# Side-chain swaps in an antibody Fv against an ABM domain protein

The target was an ABM domain-containing protein from Acetobacteraceae, possibly a single domain of it.

Target sequence: MFIAMNRFKVRPDSEDMFLARWLDREVSLCGVPGFVAIRFMKGDVYETYILYASETTWVSREAFDDWKQSDVFRTAHRTAGQGEMLTIERRESNGFEVLKTVSALS

Starting Fv: VH: QVQLQESGPGLVKPSQTLSLTCSFSGFSSSTSGLNGGWIRQPSGKGLEWLAHITRLDRKKYNPSLKSRLTISKDTSKNQVSLKITSVTAADTAVYFCAHVNFDLGKIDYWGQGTLVTVSS VL: DIQMTQSTSSLSASVGDRVTITCRASQSINNWLNWYQQKPGKAVKLLIYYADELESGVPSRFSGSGSGTDYTLTISSLQQEDFATYFCQQSNTLEFTFGQGTKLEIK

Co-folded model of the target and the binder:
């Protein structure tokens, strides 16, 4: 299981535009091979930025890599470079292999 | 097939409140729900954006009209509604509802429009 | 607010002509510029988004170009069904604004 994370330090005066383009968008991941789930998250509020993050879960790194090379990805990220005007710095992107999962109900 | 259909009164008297409703259909269950908006066009004139509402209930209004506008939605009915208070002859127009794709910054679907005439 | 100007209100052309319609923004809009087609009795149709991206189902004779404040819609070989009014619209802000429209008429 593989998790891809993106973190955004959003300018307070750009929060509405950021949310409109990032949170209120139509999510095109349904039906993508190996996609499991996506979470859109708001973090702490700081004086110069507001932290937002997405967490996308995949069955494997290979599934994630295949999606990143797909037409679905290219279409969904056609305007991705414009998001950097809404943040104080470039988004932080990291990938993680899940080593262990502990569930409350298992 | 995506369809947007406006419903409105056709004729409204000056000083009354104009109420419009738009029904959204043909969207898949996995899409963003009701990202809707309203645009109007007076006879022989250009398009004027009025308001939009997002699936998470965030709203924006045309600043020149915002004191008179109220946009709302009913997600269970797939409907977006607009009210305009204190109407005058200047509010006579064809009113379009629209679906907005905010990620791509575009108005991807429009209704056919409904004529609303403000007259005594 | 961002004002959108289409300096030409009407334009006459013949089938087969190459047609160019221009749009100017009052400030840079970073390619957040869309083009729409309006015909009497029909729903408004999106043609081009993000300055140069062709909407699905739109004929390839339509293309968009430009950057900053100056944007252009081009129809490479005009067809009978292309006689309509064309609007530009900016989405650089959440307060959308439209150009006044350019009516394309049969010569």

The site lay mainly on two helical stretches of the target. One ran from E15 to C30 and mixed acidic, hydrophobic and basic side chains, while the other presented R74, R78, T79 and Q82.

Numbering is sequential along each chain. Binder residues are marked heavy or light, and unmarked residues are the target's. All structures were predicted, and every binding outcome was computed from them rather than measured. Each mutant was compared with the parent, the best design up to that point.

## Light W to D at position 32

Swapping W to D at light position 32 was predicted to be harmful. In CDR-L1, the tryptophan had rested against R21, T79 and Q82, whereas the mutant could not be placed reliably on the target. A possible charge pair with R21 apparently could not replace the broad ring.

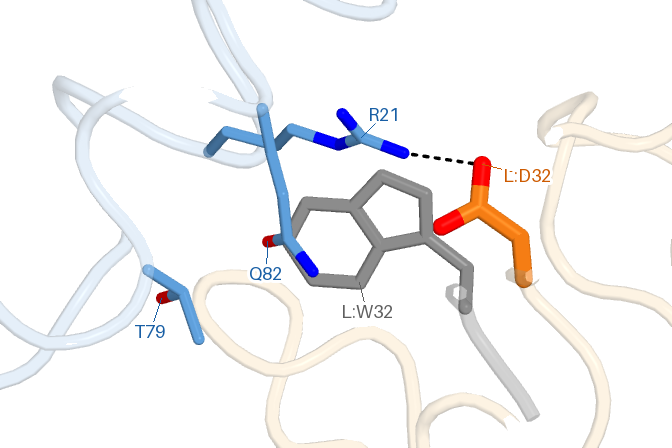
Light W to D at position 32 beside R21, T79 and Q82, with the old side chain gray, the new one orange and target residues blue. Each close-up shows one of several predicted models, with close polar atoms joined by dashes; only those that persist from model to model count as bonds in the text.

## Light W to Y at position 32

With W to Y at light position 32, the mutant was about as likely to bind, by the model. Tyrosine kept the packing on R21 and Q82, lost T79 and added a hydrogen bond to R21. The trade seemed even, and the parent kept its tryptophan.

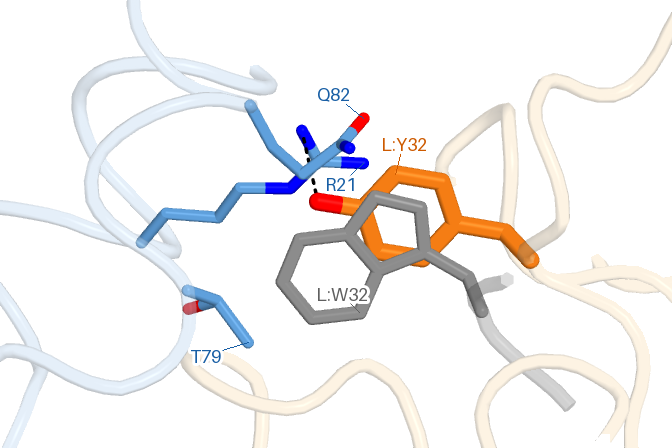
Light W to Y at position 32, with target R21, T79 and Q82.

## Light L to R at position 94

The model made binding less likely after L to R at light position 94. This CDR-L3 leucine had covered D16, M17 and A20, and no dependable arrangement emerged with arginine. Despite the nearby acid, the patch probably suited a compact nonpolar group better.

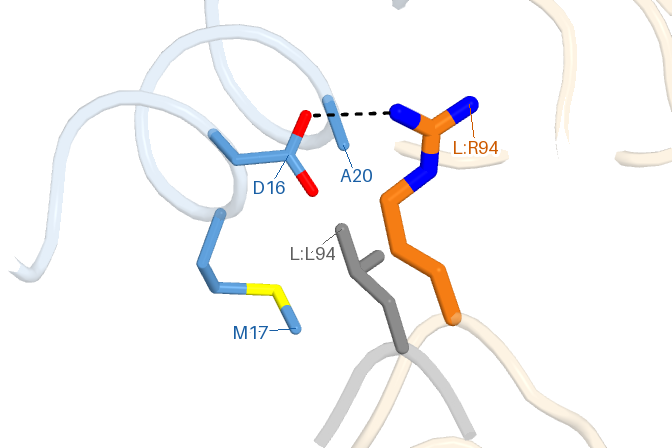
Light L to R at position 94, with target D16, M17 and A20.

## Light W to S at position 32

W to S at light position 32 gave a mutant less likely to bind, by the model. Its position on the target was uncertain. Serine offered a hydroxyl, as tyrosine had, but no ring to lay against R21 and Q82, which suggested that aromatic surface mattered here.

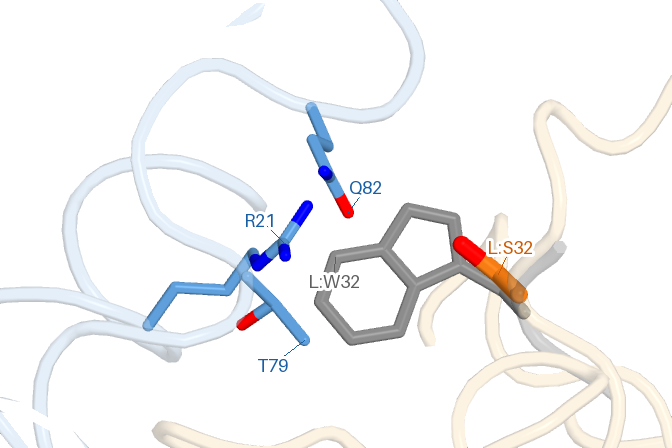
Light W to S at position 32, with target R21, T79 and Q82.

## Heavy F to N at position 102 and light S to D at position 91

Together, F to N at heavy position 102 and S to D at light position 91 were predicted to be harmful. Heavy F102 in CDR-H3 had sat against A20, while light S91 had only grazed M17 and R21. The mutant gave no trustworthy complex. Lost hydrophobic contact or a poorly accommodated charge could have been responsible, but neither swap was tested alone.

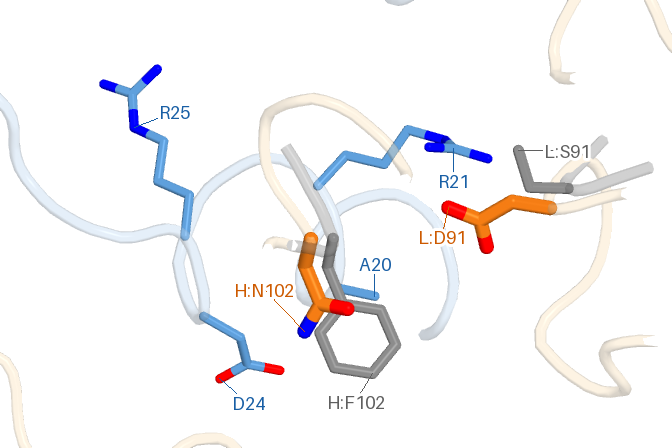
Heavy F to N at position 102 and light S to D at position 91, with target A20, R21, D24 and R25.

## Heavy T to N at position 54

The swap of T to N at heavy position 54 was predicted to be helpful, and this mutant became the parent. The CDR-H2 threonine had packed against D24, yet asparagine merely brushed A20, so its own contacts did not explain the gain.

Nearby, heavy N35 moved its hydrogen bond from the backbone of D24 to the side chain. Heavy R55 released the L23 backbone and took over the D24 salt bridge from heavy R58, and heavy L56 reached L19. The benefit may have come from this rearrangement.

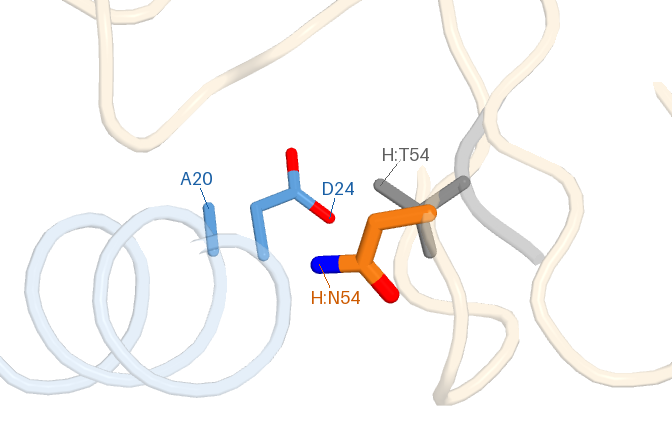
Heavy T to N at position 54, with target A20 and D24.

## Heavy N to R at position 35 and light W to E at position 32

Combining N to R at heavy position 35 with W to E at light position 32 left the Fv far less likely to bind, by the model. Heavy N35 had hydrogen-bonded to D24, and light W32 had covered R21, T79 and Q82, also bonding to the last. No reliable binding mode was found. Both patches may have been disrupted, though the effects could not be separated.

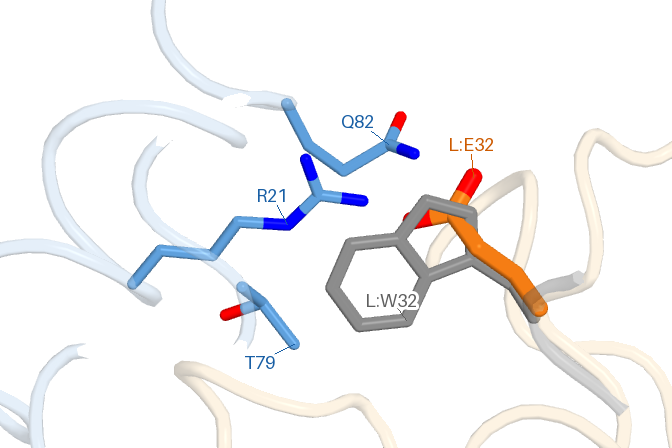
Light W to E at position 32, laid onto the parent's pose, with target R21, T79 and Q82.

## Heavy R to S at position 55

R to S at heavy position 55 was harmful in the prediction. Arginine had formed a salt bridge from CDR-H2 to D24, whereas the short, neutral serine scarcely reached L23. Losing the charge pair was the likely cost.

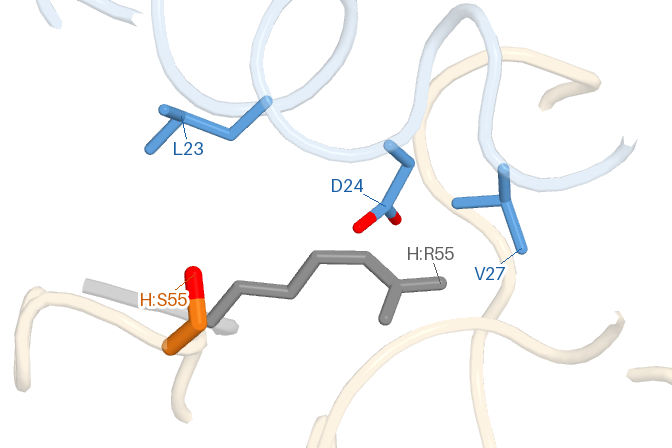
Heavy R to S at position 55, with target L23, D24 and V27.

## Heavy D to A at position 103

By the model, D to A at heavy position 103 made binding more likely, and the swap was carried forward. The CDR-H3 aspartate had lain against R21, D24 and R25, with a salt bridge to R25. Alanine still packed against D24 and R25, and its backbone hydrogen-bonded to T79. Removing an acid beside D24, along with the cost of stripping its water, perhaps outweighed the lost bridge.

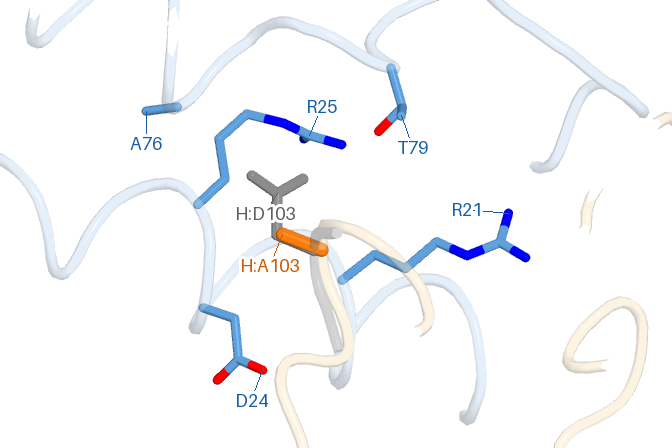
Heavy D to A at position 103, with target R21, D24, R25, A76 and T79.

## Heavy A to Y at position 103

Changing A to Y at heavy position 103 was predicted to be harmful. Tyrosine touched more of the target, adding R21 and A76 and bonding to the A76 backbone. However, the backbone bond to T79 disappeared, and heavy L56 left L19. The bulky ring may have shifted the fit elsewhere.

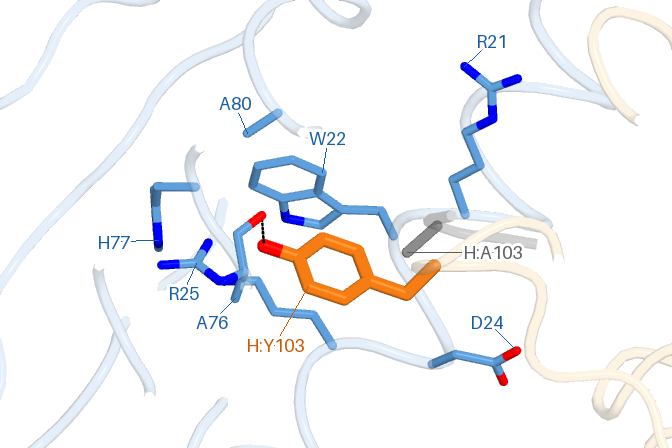
Heavy A to Y at position 103, with target residues including R21, D24, R25 and A76.

## Heavy N to D at position 35

The mutant with N to D at heavy position 35 was less likely to bind, by the model. In CDR-H1, a hydrogen bond to D24 gave way to two neighboring negative charges, which probably repelled each other. Heavy A103 also lost its bond to T79, although heavy R58 gained contact with L19.

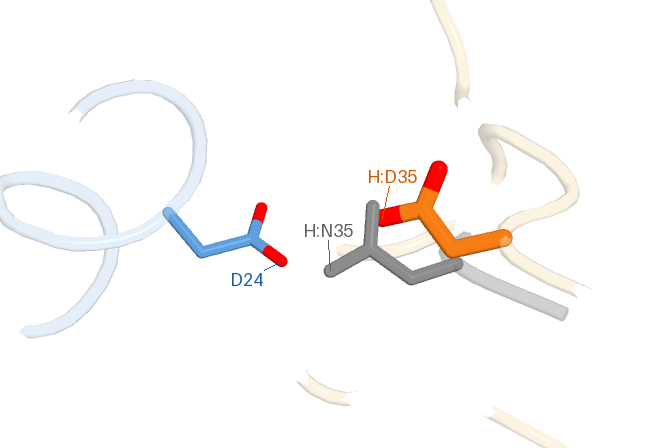
Heavy N to D at position 35, with target D24.

## Heavy L to F at position 104 and light W to Y at position 32

Paired swaps of L to F at heavy position 104 and W to Y at light position 32 were predicted to be helpful, and both entered the parent. Leucine had only skimmed T75, R78 and T79, whereas phenylalanine settled against T79. Tyrosine kept the tryptophan's packing on R21 and T79, added Q82 and hydrogen-bonded to R21.

The light N92 backbone also gained a bond to R21, while heavy A103 lost its T79 bond and light Y50 its Q82 packing. Tyrosine alone had been neutral, but in an earlier parent, so neither swap could take sole credit.

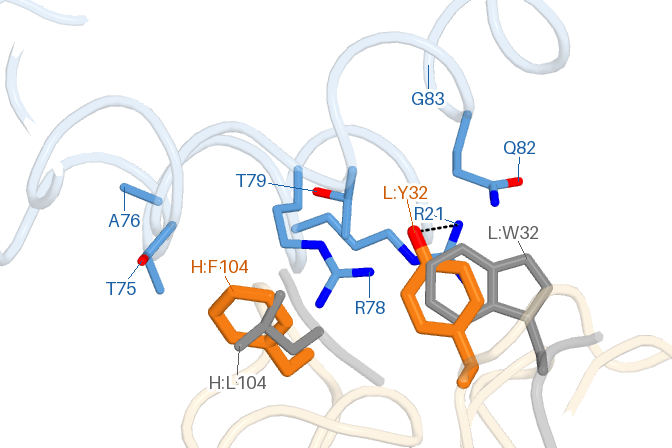
Light W to Y at position 32 and heavy L to F at position 104, with target residues including R21, R78, T79 and Q82.

## Light S to G at position 91

S to G at light position 91 was predicted to be harmless but brought no gain, so serine stayed. Its backbone had bonded to R21, which glycine hardly touched, and heavy K60 lost its salt bridge to D16. The contacts did not explain why these losses were tolerated.

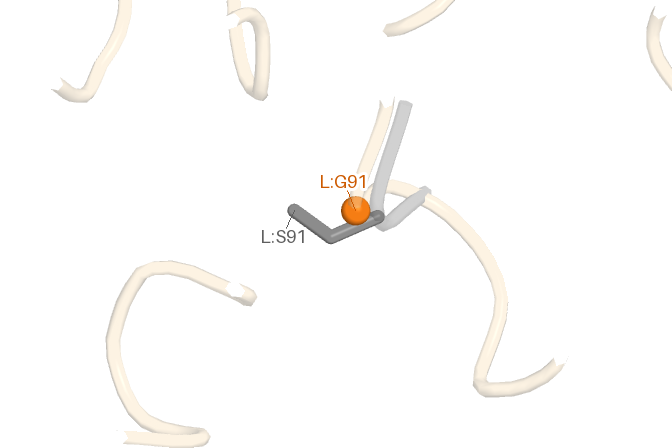
Light S to G at position 91, with no target residue near enough to draw.

## Light Y to E at position 50

Binding became less likely, by the model, with Y to E at light position 50. The CDR-L2 tyrosine had leaned on R78 and T79 and hydrogen-bonded to Q82, while glutamate made a salt bridge to R78 instead. Heavy F104 lost T79, and light Y32 lost T79 and Q82. New contacts of heavy F102 with D24 and light N30 with G83 did not compensate. The ring seemed to support a cluster of aromatics around T79.

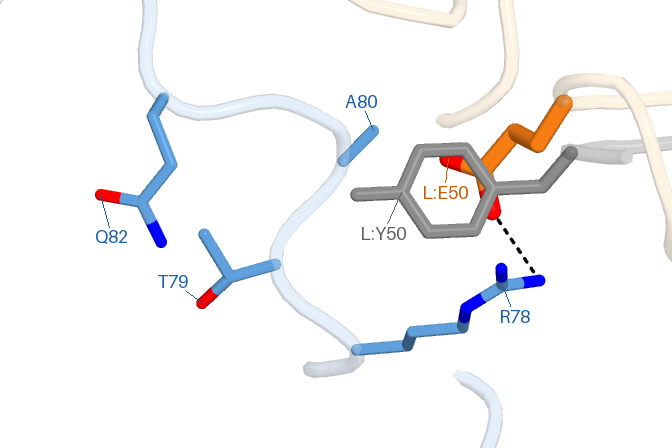
Light Y to E at position 50, with target R78, T79, A80 and Q82.

## Light N to Y at position 92

After N to Y at light position 92, predicted binding was essentially unchanged, and the parent was retained. Both residues bonded to R21 through the backbone, which probably made the side chain matter little.

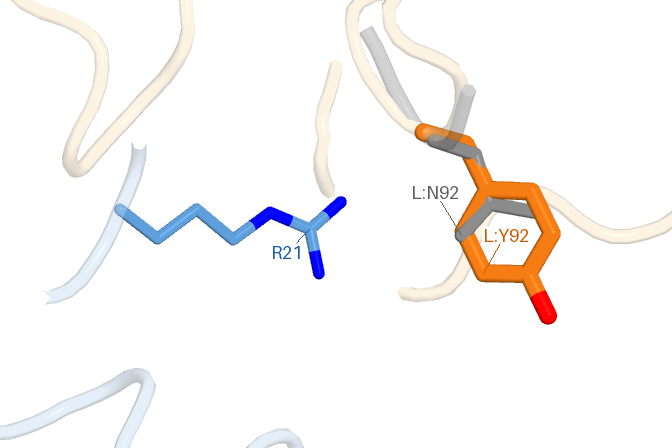
Light N to Y at position 92, with target R21.

## The resulting design and what the target favored

The best design carried heavy T to N at position 54, heavy D to A at position 103, heavy L to F at position 104 and light W to Y at position 32. By the model, it was far more likely to bind than the starting Fv, though its interface was predicted with only moderate confidence.

Final Fv: VH: QVQLQESGPGLVKPSQTLSLTCSFSGFSSSTSGLNGGWIRQPSGKGLEWLAHINRLDRKKYNPSLKSRLTISKDTSKNQVSLKITSVTAADTAVYFCAHVNFAFGKIDYWGQGTLVTVSS VL: DIQMTQSTSSLSASVGDRVTITCRASQSINNYLNWYQQKPGKAVKLLIYYADELESGVPSRFSGSGSGTDYTLTISSLQQEDFATYFCQQSNTLEFTFGQGTKLEIK

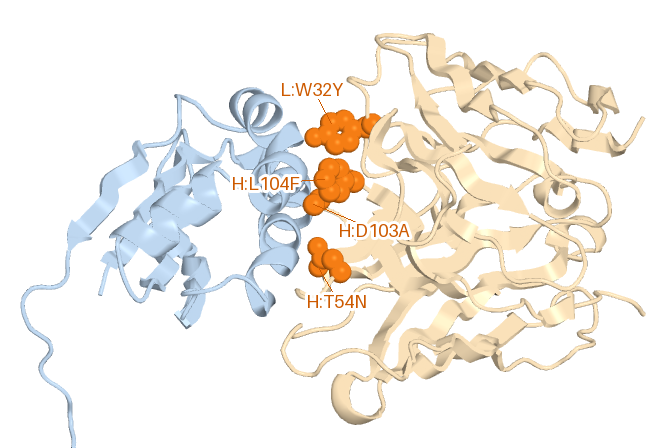
The whole final complex, with the target pale blue, the binder pale orange and side chains that differ from the start as orange spheres.

Around R21, T79 and Q82, the predictions favored aromatic rings: tyrosine or tryptophan at light 32, tyrosine at light 50 and, alongside light Y32, phenylalanine at heavy 104. Around D24, they favored a neutral hydrogen-bond donor at heavy 35, arginine at heavy 55, asparagine over threonine at heavy 54 and a small, uncharged residue at heavy 103.

Nonpolar heavy L56, heavy F102 and light L94 covered the patch of M17, L19, A20 and L23. Heavy R58 and heavy K60 met the acidic E15 and D16 region, and light D52 and light E53 met the basic R74 and R78 region, though none of these four positions was swapped.

The predictions argued against an acid beside D24, a bulky ring at heavy 103, arginine at light 94, and trading the rings at light 32 or light 50 for smaller polar groups, even where an opposite charge lay nearby.